# Mutating a minibinder against a retrovirus-related Pol polyprotein

The target was the retrovirus-related Pol polyprotein from transposon TNT 1-94 of Lithospermum erythrorhizon.

Target sequence, possibly a single domain of the protein: MSDEKTLTKIPHFDGHYDHWSELMENLLKVKGLWSMIEGGFVEPLDNALPNDHQMELLEESRVKDHQVKHYMFQAIEKTLFEQILDRRTSKIVWDALKKKYGGNAKVNR

Starting minibinder sequence: GTKEALKKLKEIKKEREKIVEEEDLSEESKEKARKFIKRQYKRTKKLIKEFEEFEAEEIREYMLEDVLGDVKTGGLPLLIKSLKAEQ

Here is the predicted structure of the unmutated complex.
């Protein structure tokens, strides 16, 4: 819908995951956000405290992760949003959609 | 909604500025923390304004609460802990 109001670039999720995911991947790449799906949002791993440079990178990533969730949640219907129980990171949300609609649901989603 | 979230973000910023000034940190460390607070505020404010684009109120409120929660729990407390460990 708003959709293609020609002013919005966020592809609406209509159940056809493969097509939607290609469009969304391209959008995220153009915005410099695709890394949040590839690597995920990552907290420091070794329990060592981050220095100030690492803290800035972490905050930048945290903002990017929210931006990806923003786009994905704009793309889906409220009823689907309610079905995604773990929304901690954008990668978790992406993988949940892929698992539920990817591959074996190609025809009817 | 968004206006309330922006007000709360500003209150958090002010509370954190006070916390930094009261911490037992060098002036160099306090300046790093002040810059972090300022940048986090600016980035978060922009993000919150973008959430106006959500049509569904439930989703918008979720995202607003999620972002504000992250500001409260993750960034500055961890930075202060790190700066104290370096002293």

Nothing was measured in a laboratory, so every structure and outcome here is a computed prediction.

Step 1. The mutation Asp70Thr, in binder helix 3, replaced an aspartate that lay against target Arg62 and His66 and hydrogen-bonded to the histidine. Predicted affinity rose, and this variant became the working design. Threonine touched the same residues without the hydrogen bond, and binder Glu58 gained contact with target Phe81. A small, uncharged side chain may have been easier to bury here than a carboxylate.

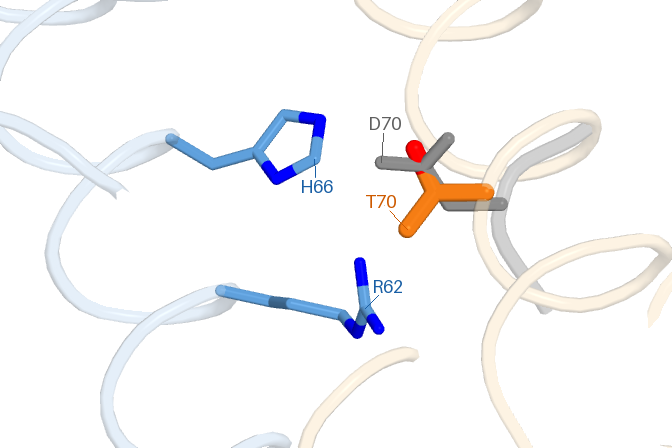
Asp70Thr beside target Arg62 and His66, with the old side chain in gray, the new one in orange and target residues in blue. Only one of the repeated predictions is pictured each time, with dashes for its possible hydrogen bonds; only those that persist from model to model count as bonds in the text.

Step 2. Leu47Tyr in helix 2 was paired with Met63Ser in helix 3. The leucine had touched target Val63 and His66, and the methionine target Lys69 and Phe73. Predicted affinity fell sharply, and the pair was discarded. Tyr47 met target His66 and Gln67 and hydrogen-bonded to the His66 backbone, while Ser63 only grazed target Phe73, which also lost contact with binder Phe54. Uncovering Phe73 was a plausible cause, although the two mutations were not tested separately.

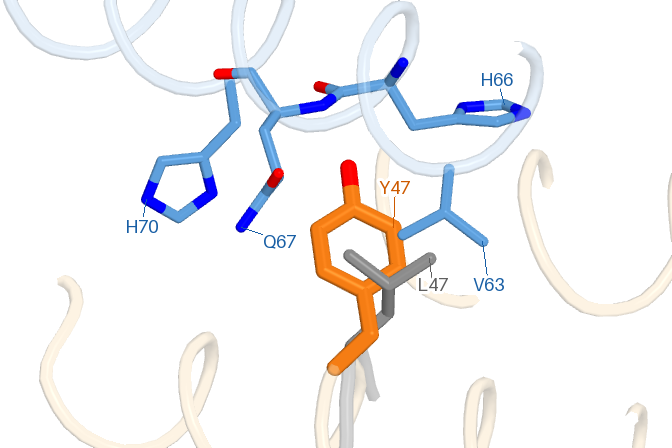
Leu47Tyr with target Val63, His66, Gln67 and His70.

Step 3. Lys32Phe put an aromatic ring in helix 2, where the lysine had rested against target Asp52. The mutation was predicted to be harmful, so lysine stayed. Phenylalanine still touched Asp52, and the contacts alone did not explain the result. A positive, water-loving side chain was probably a better neighbor for this acidic residue.

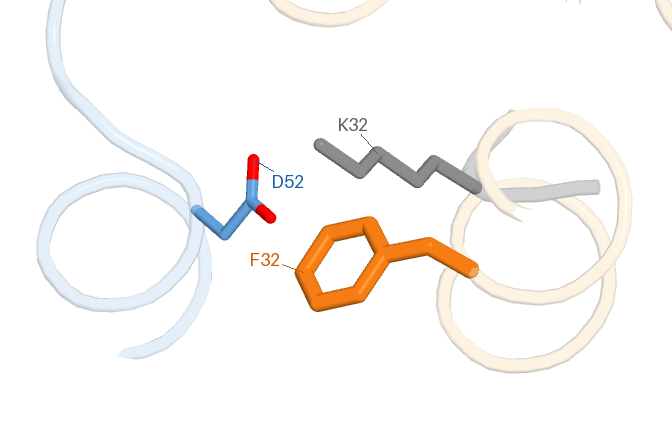
Lys32Phe next to target Asp52.

Step 4. Met63Tyr exchanged the methionine lying against target Lys69 and Phe73 for a bulkier, stiffer residue. Predicted affinity was lower, and methionine was retained. Tyrosine kept those partners and added target His70, but binder Glu58 left target Phe81 and binder Tyr62 lost its hydrogen bond to the backbone of target Arg87. Together with step 2, this suggested a space best filled by a flexible, nonpolar side chain of moderate size.

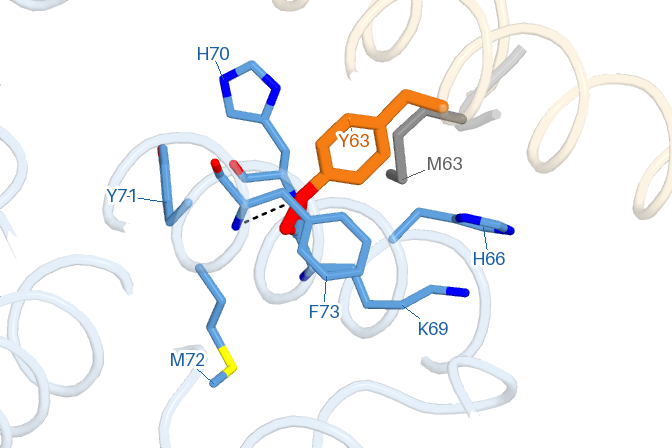
Met63Tyr among target residues including Lys69, His70 and Phe73.

Step 5. Glu58Gln neutralized a helix 3 glutamate that formed a salt bridge with target Lys78, touched Phe81 and sat close to the similarly charged Glu82. Predicted affinity was about the same, and the working design kept glutamate. Glutamine still lay against Lys78 and Phe81. Losing an attraction and relieving a repulsion may have cancelled out.

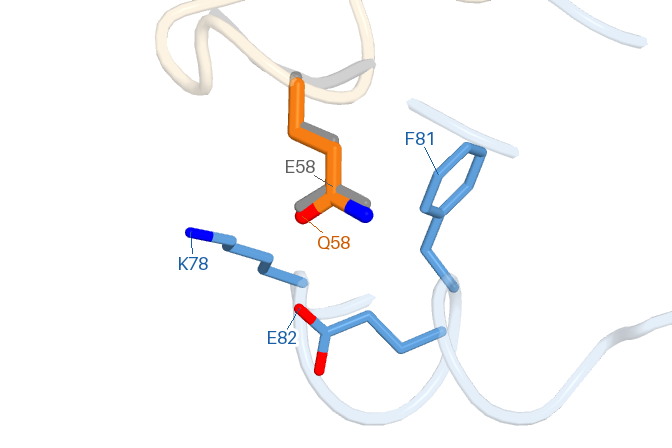
Glu58Gln with target Lys78, Phe81 and Glu82.

Step 6. Ile59Leu moved the branch point of a helix 3 side chain that contacted target Phe73 and Phe81. The swap was predicted to be harmless, but it was not adopted. Leucine touched only Phe81, and binder Glu58 lost contact with that ring. The site apparently tolerated some reshaping, perhaps because other binder residues still covered Phe73.

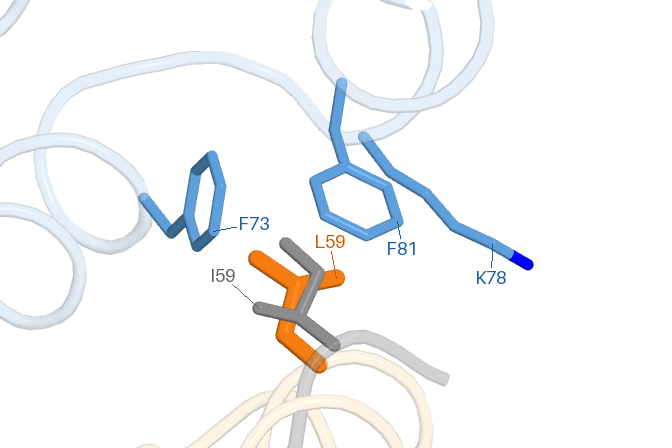
Ile59Leu near target Phe73, Lys78 and Phe81.

Step 7. Asp66Leu, also in helix 3, replaced an aspartate that hydrogen-bonded to target His66 and formed a salt bridge with target Lys69. This was expected to reduce affinity and was set aside. Leucine rested against His66 but could make neither polar interaction, and binder Thr70 lost contact with the same histidine. The carboxylate probably complemented these polar side chains in a way that a similarly sized hydrocarbon could not.

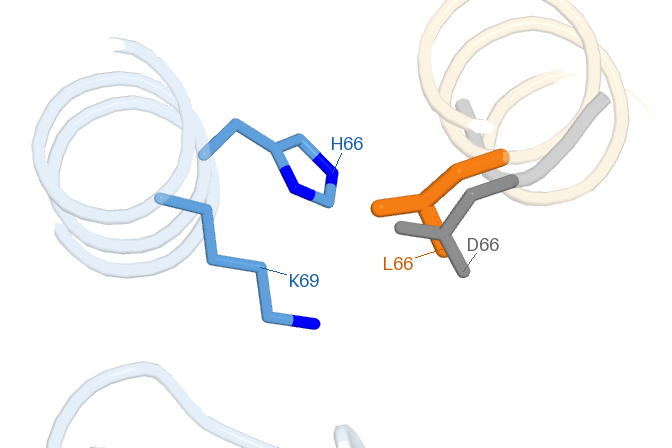
Asp66Leu facing target His66 and Lys69.

Step 8. Tyr62Gln changed a helix 3 tyrosine that lay against target Phe73, Phe81 and Arg87 and hydrogen-bonded to the Arg87 backbone. Predicted affinity fell, so tyrosine remained. Glutamine reached only Phe81, and the binder also lost the Asp66 hydrogen bond and the Thr70 contact to target His66. The tyrosine likely did two jobs, covering nonpolar surface with its ring while offering a hydroxyl to the target backbone.

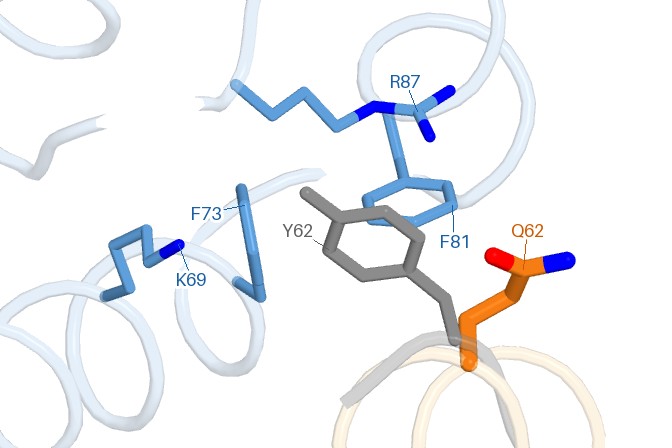
Tyr62Gln with target Lys69, Phe73, Phe81 and Arg87.

Step 9. Leu78Lys introduced a charge in helix 4, where leucine had nestled against target Pro44, Pro50 and Met55. Predicted affinity hardly moved, and leucine was kept. Lysine preserved those contacts and added hydrogen bonds to the backbone of target Leu45, Asp46 and Ala48. Such bonds to a loop may merely have replaced bonds to water, leaving little net gain.

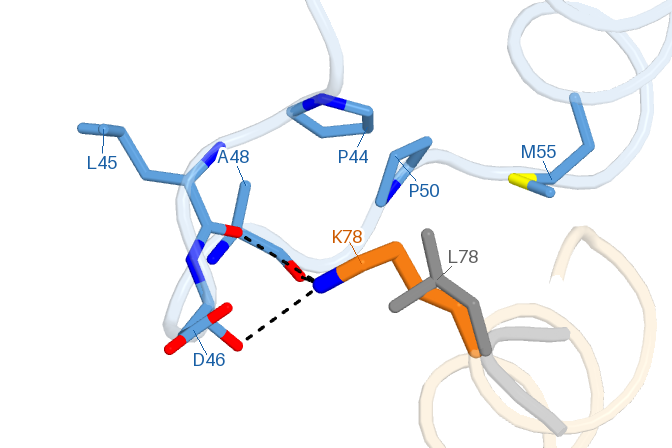
Leu78Lys beside target Pro44, Leu45, Asp46, Ala48, Pro50 and Met55.

Step 10. Val67Ala shortened a helix 3 side chain that sat against target His66. Predicted affinity was lower with alanine, and the mutation was dropped. The remaining methyl group scarcely reached the histidine, while contacts elsewhere were unchanged. Valine's extra bulk therefore seemed to provide a useful close fit against the ring.

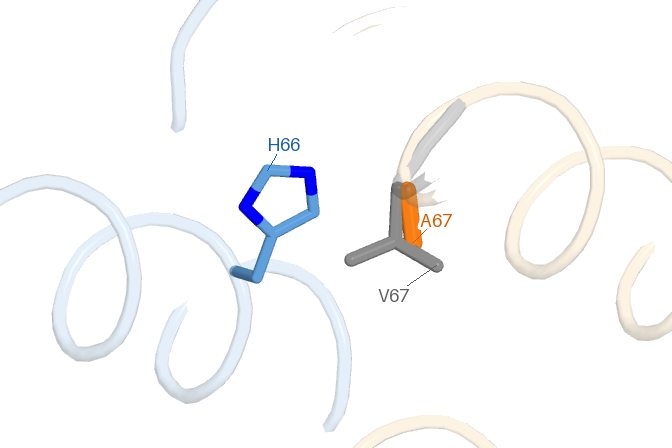
Val67Ala next to target His66.

Step 11. Glu50Met replaced a helix 2 glutamate that only brushed target His70. The mutation was predicted to be helpful and entered the working design. Methionine settled against target His70 and Tyr71, while binder Glu53 gained close contact with His70 and a hydrogen bond from its own backbone to target Gln74. A flexible, nonpolar side chain probably made use of aromatic surface that the charged glutamate had left uncovered.

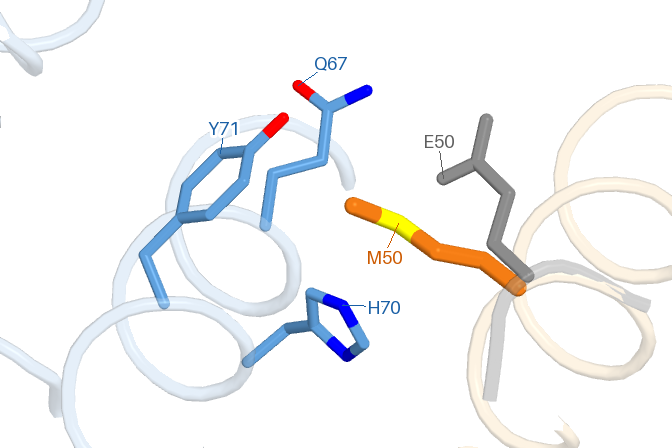
Glu50Met with target Gln67, His70 and Tyr71.

Step 12. Phe36Lys exchanged a helix 2 ring lying on target Met55 and Glu59 for a positive side chain. Predicted affinity was essentially unchanged, so phenylalanine stayed. Lysine gave up those contacts for a salt bridge with target Asp52, which in turn lost contact with binder Lys32. One kind of interaction appeared to have been traded for another of similar value.

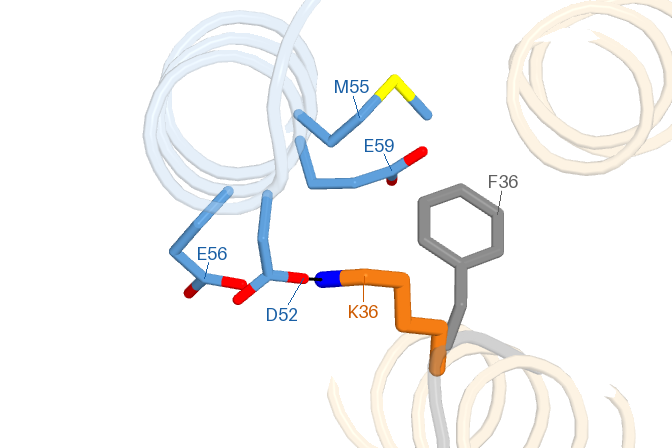
Phe36Lys among target Asp52, Met55, Glu56 and Glu59.

Step 13. Arg39Lys in helix 2 came together with Gly74Lys in the loop after helix 3. The arginine had made only glancing contact with target Glu56, and the glycine had no consistent partner. Predicted affinity was higher, and both mutations were carried forward. Lys39 formed a salt bridge with Glu56, and Lys74 reached target Glu43 and Arg62. Better pairing with acidic residues was a reasonable explanation, but neither mutation could be credited alone.

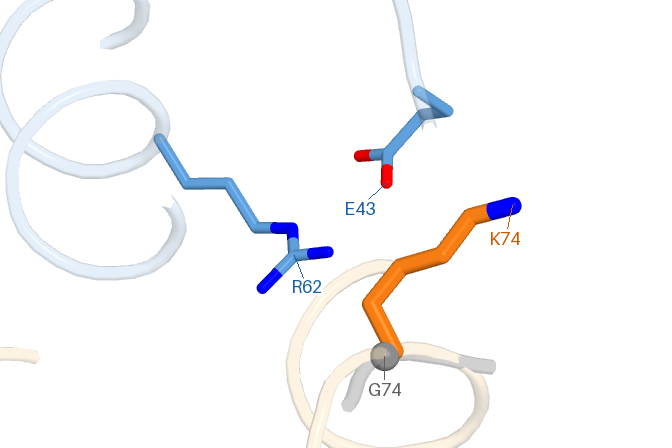
Gly74Lys near target Glu43 and Arg62.

Step 14. Arg43Gln took the charge from a helix 2 residue that formed salt bridges with target Glu56 and Glu60 and touched Val63. The change was predicted to be harmless, though the working design kept arginine. Glutamine held only the Val63 contact, and the bridge from binder Lys39 to Glu56 disappeared too. These particular charge pairs seemed to contribute little, as is common where water competes for them.

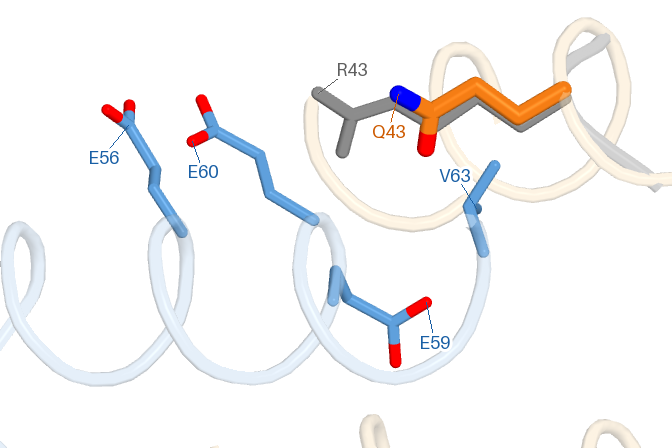
Arg43Gln with target Glu56, Glu59, Glu60 and Val63.

Step 15. Gln40Asn and Glu53Thr shortened two polar side chains in helix 2. The glutamine had hydrogen-bonded to target Glu59, and the glutamate had touched and hydrogen-bonded to target His70. Predicted affinity stayed about level, and neither mutation was kept. Asn40 maintained the bond to Glu59, while Thr53 bonded to target Gln74 instead of His70. Each still found a polar partner, which may explain the tolerance, although opposing effects could not be excluded.

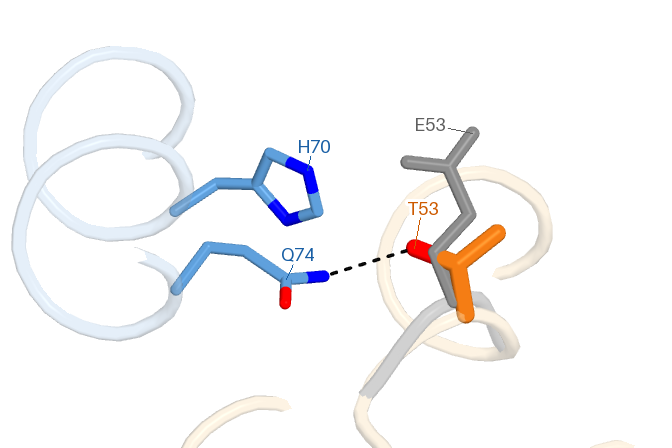
Glu53Thr beside target His70 and Gln74.

Step 16. Ser82Arg lengthened a helix 4 residue that hydrogen-bonded to the backbone of target Pro50. There was no appreciable change in predicted affinity, and serine remained. Arginine kept that bond, added one to the target Asn51 backbone, touched Leu49 and formed a salt bridge with Asp52. However, binder Leu78 and Leu79 came away from target Met55, and binder Ala85 from Leu49, so lost nonpolar contact may have offset the gains.

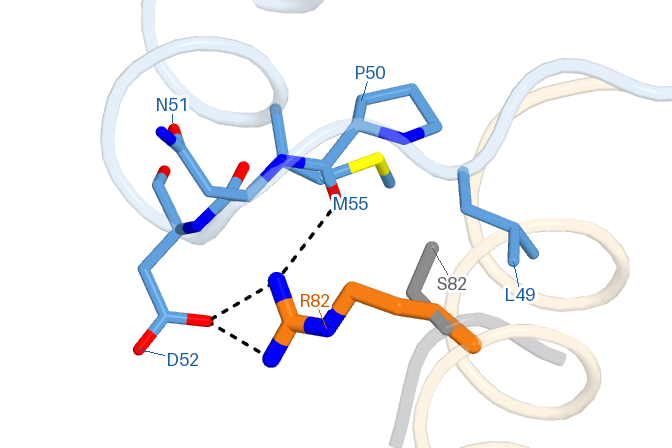
Ser82Arg with target Leu49, Pro50, Asn51, Asp52 and Met55.

Step 17. Leu78Asn placed a small amide where leucine contacted target Pro44, Pro50 and Met55. Predicted affinity held roughly steady, and the working design was left alone. Asparagine touched only Pro50, and binder Leu79 lost contact with Met55. Since the added bonds of step 9 had also made little difference, this position probably carried little of the interface.

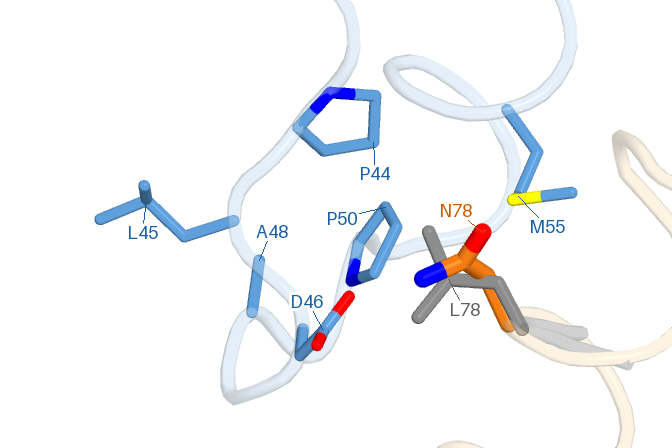
Leu78Asn near target residues including Pro44, Pro50 and Met55.

Step 18. Phe51His in helix 2 was combined with Ile59Arg in helix 3. The phenylalanine had lain against target His66 and His70, and the isoleucine against target Phe73 and Phe81. The pair was expected to reduce affinity and was not retained. His51 hydrogen-bonded to His70 but left His66. Arg59 kept the aromatic contacts and bonded to the backbone of target Phe73 and Ile76, while binder Glu58 lost its salt bridge with target Lys78. Burying polar groups may have cost more than the new bonds repaid, though either mutation could have been responsible.

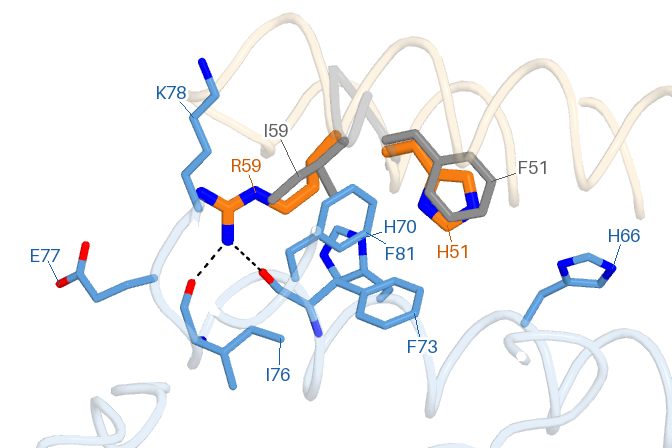
Ile59Arg and Phe51His with target residues including His66, His70, Phe73, Ile76 and Phe81.

Step 19. Glu53Asp shortened the acidic side chain that touched and hydrogen-bonded to target His70. The mutation was predicted to be harmless but was not taken up. Aspartate hydrogen-bonded to both His70 and target Gln74, and binder Met50 gained contact with target Gln67. As in step 15, the position seemed to accept different polar side chains without benefiting from the rearranged bonds.

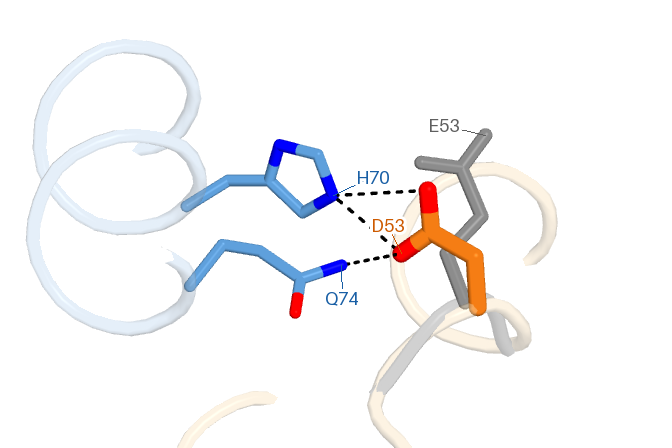
Glu53Asp with target His70 and Gln74.

The best design overall was the working design reached in step 13, carrying Arg39Lys, Glu50Met, Asp70Thr and Gly74Lys. Its predicted affinity was much higher than that of the starting design, and its interface was modelled with confidence.

Final minibinder sequence: GTKEALKKLKEIKKEREKIVEEEDLSEESKEKARKFIKKQYKRTKKLIKMFEEFEAEEIREYMLEDVLGTVKTKGLPLLIKSLKAEQ

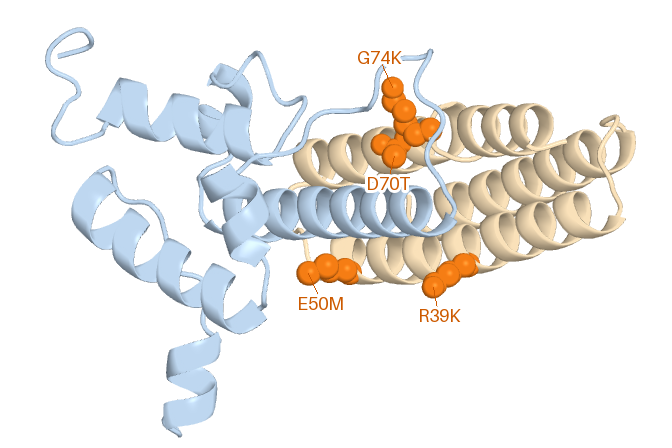
The whole final complex, with the target in pale blue, the binder in pale orange and side chains that differ from the start as orange spheres.

The predictions favor a binder that uses helices 2 and 3 to cover the target's His66, His70, Tyr71, Phe73 and Phe81, largely with well-fitted nonpolar side chains. On the binder, that means methionine at 50 and 63, tyrosine at 62 and valine at 67. It probably also means phenylalanine at 51 and isoleucine or leucine at 59, although polar replacements there were only tried together.

The predicted preference for charge depends on position. Aspartate is favored at binder position 66, facing target His66 and Lys69, whereas neutral threonine is preferred to aspartate at 70. Lysine is favored at 32, near target Asp52, and lysines at 39 and 74 are supported as a pair. Binder positions 36, 40, 43, 53, 58, 78 and 82 appear more forgiving, at least for the mutations tried.

The predictions argue against shrinking binder Tyr62 or Val67, putting a ring in place of Met63, making Lys32 or Asp66 nonpolar, and using the pairs Leu47Tyr with Met63Ser or Phe51His with Ile59Arg. They give little reward for extra hydrogen bonds from helix 4 to the target loop, and favor preserving the close fit over the target's aromatic residues.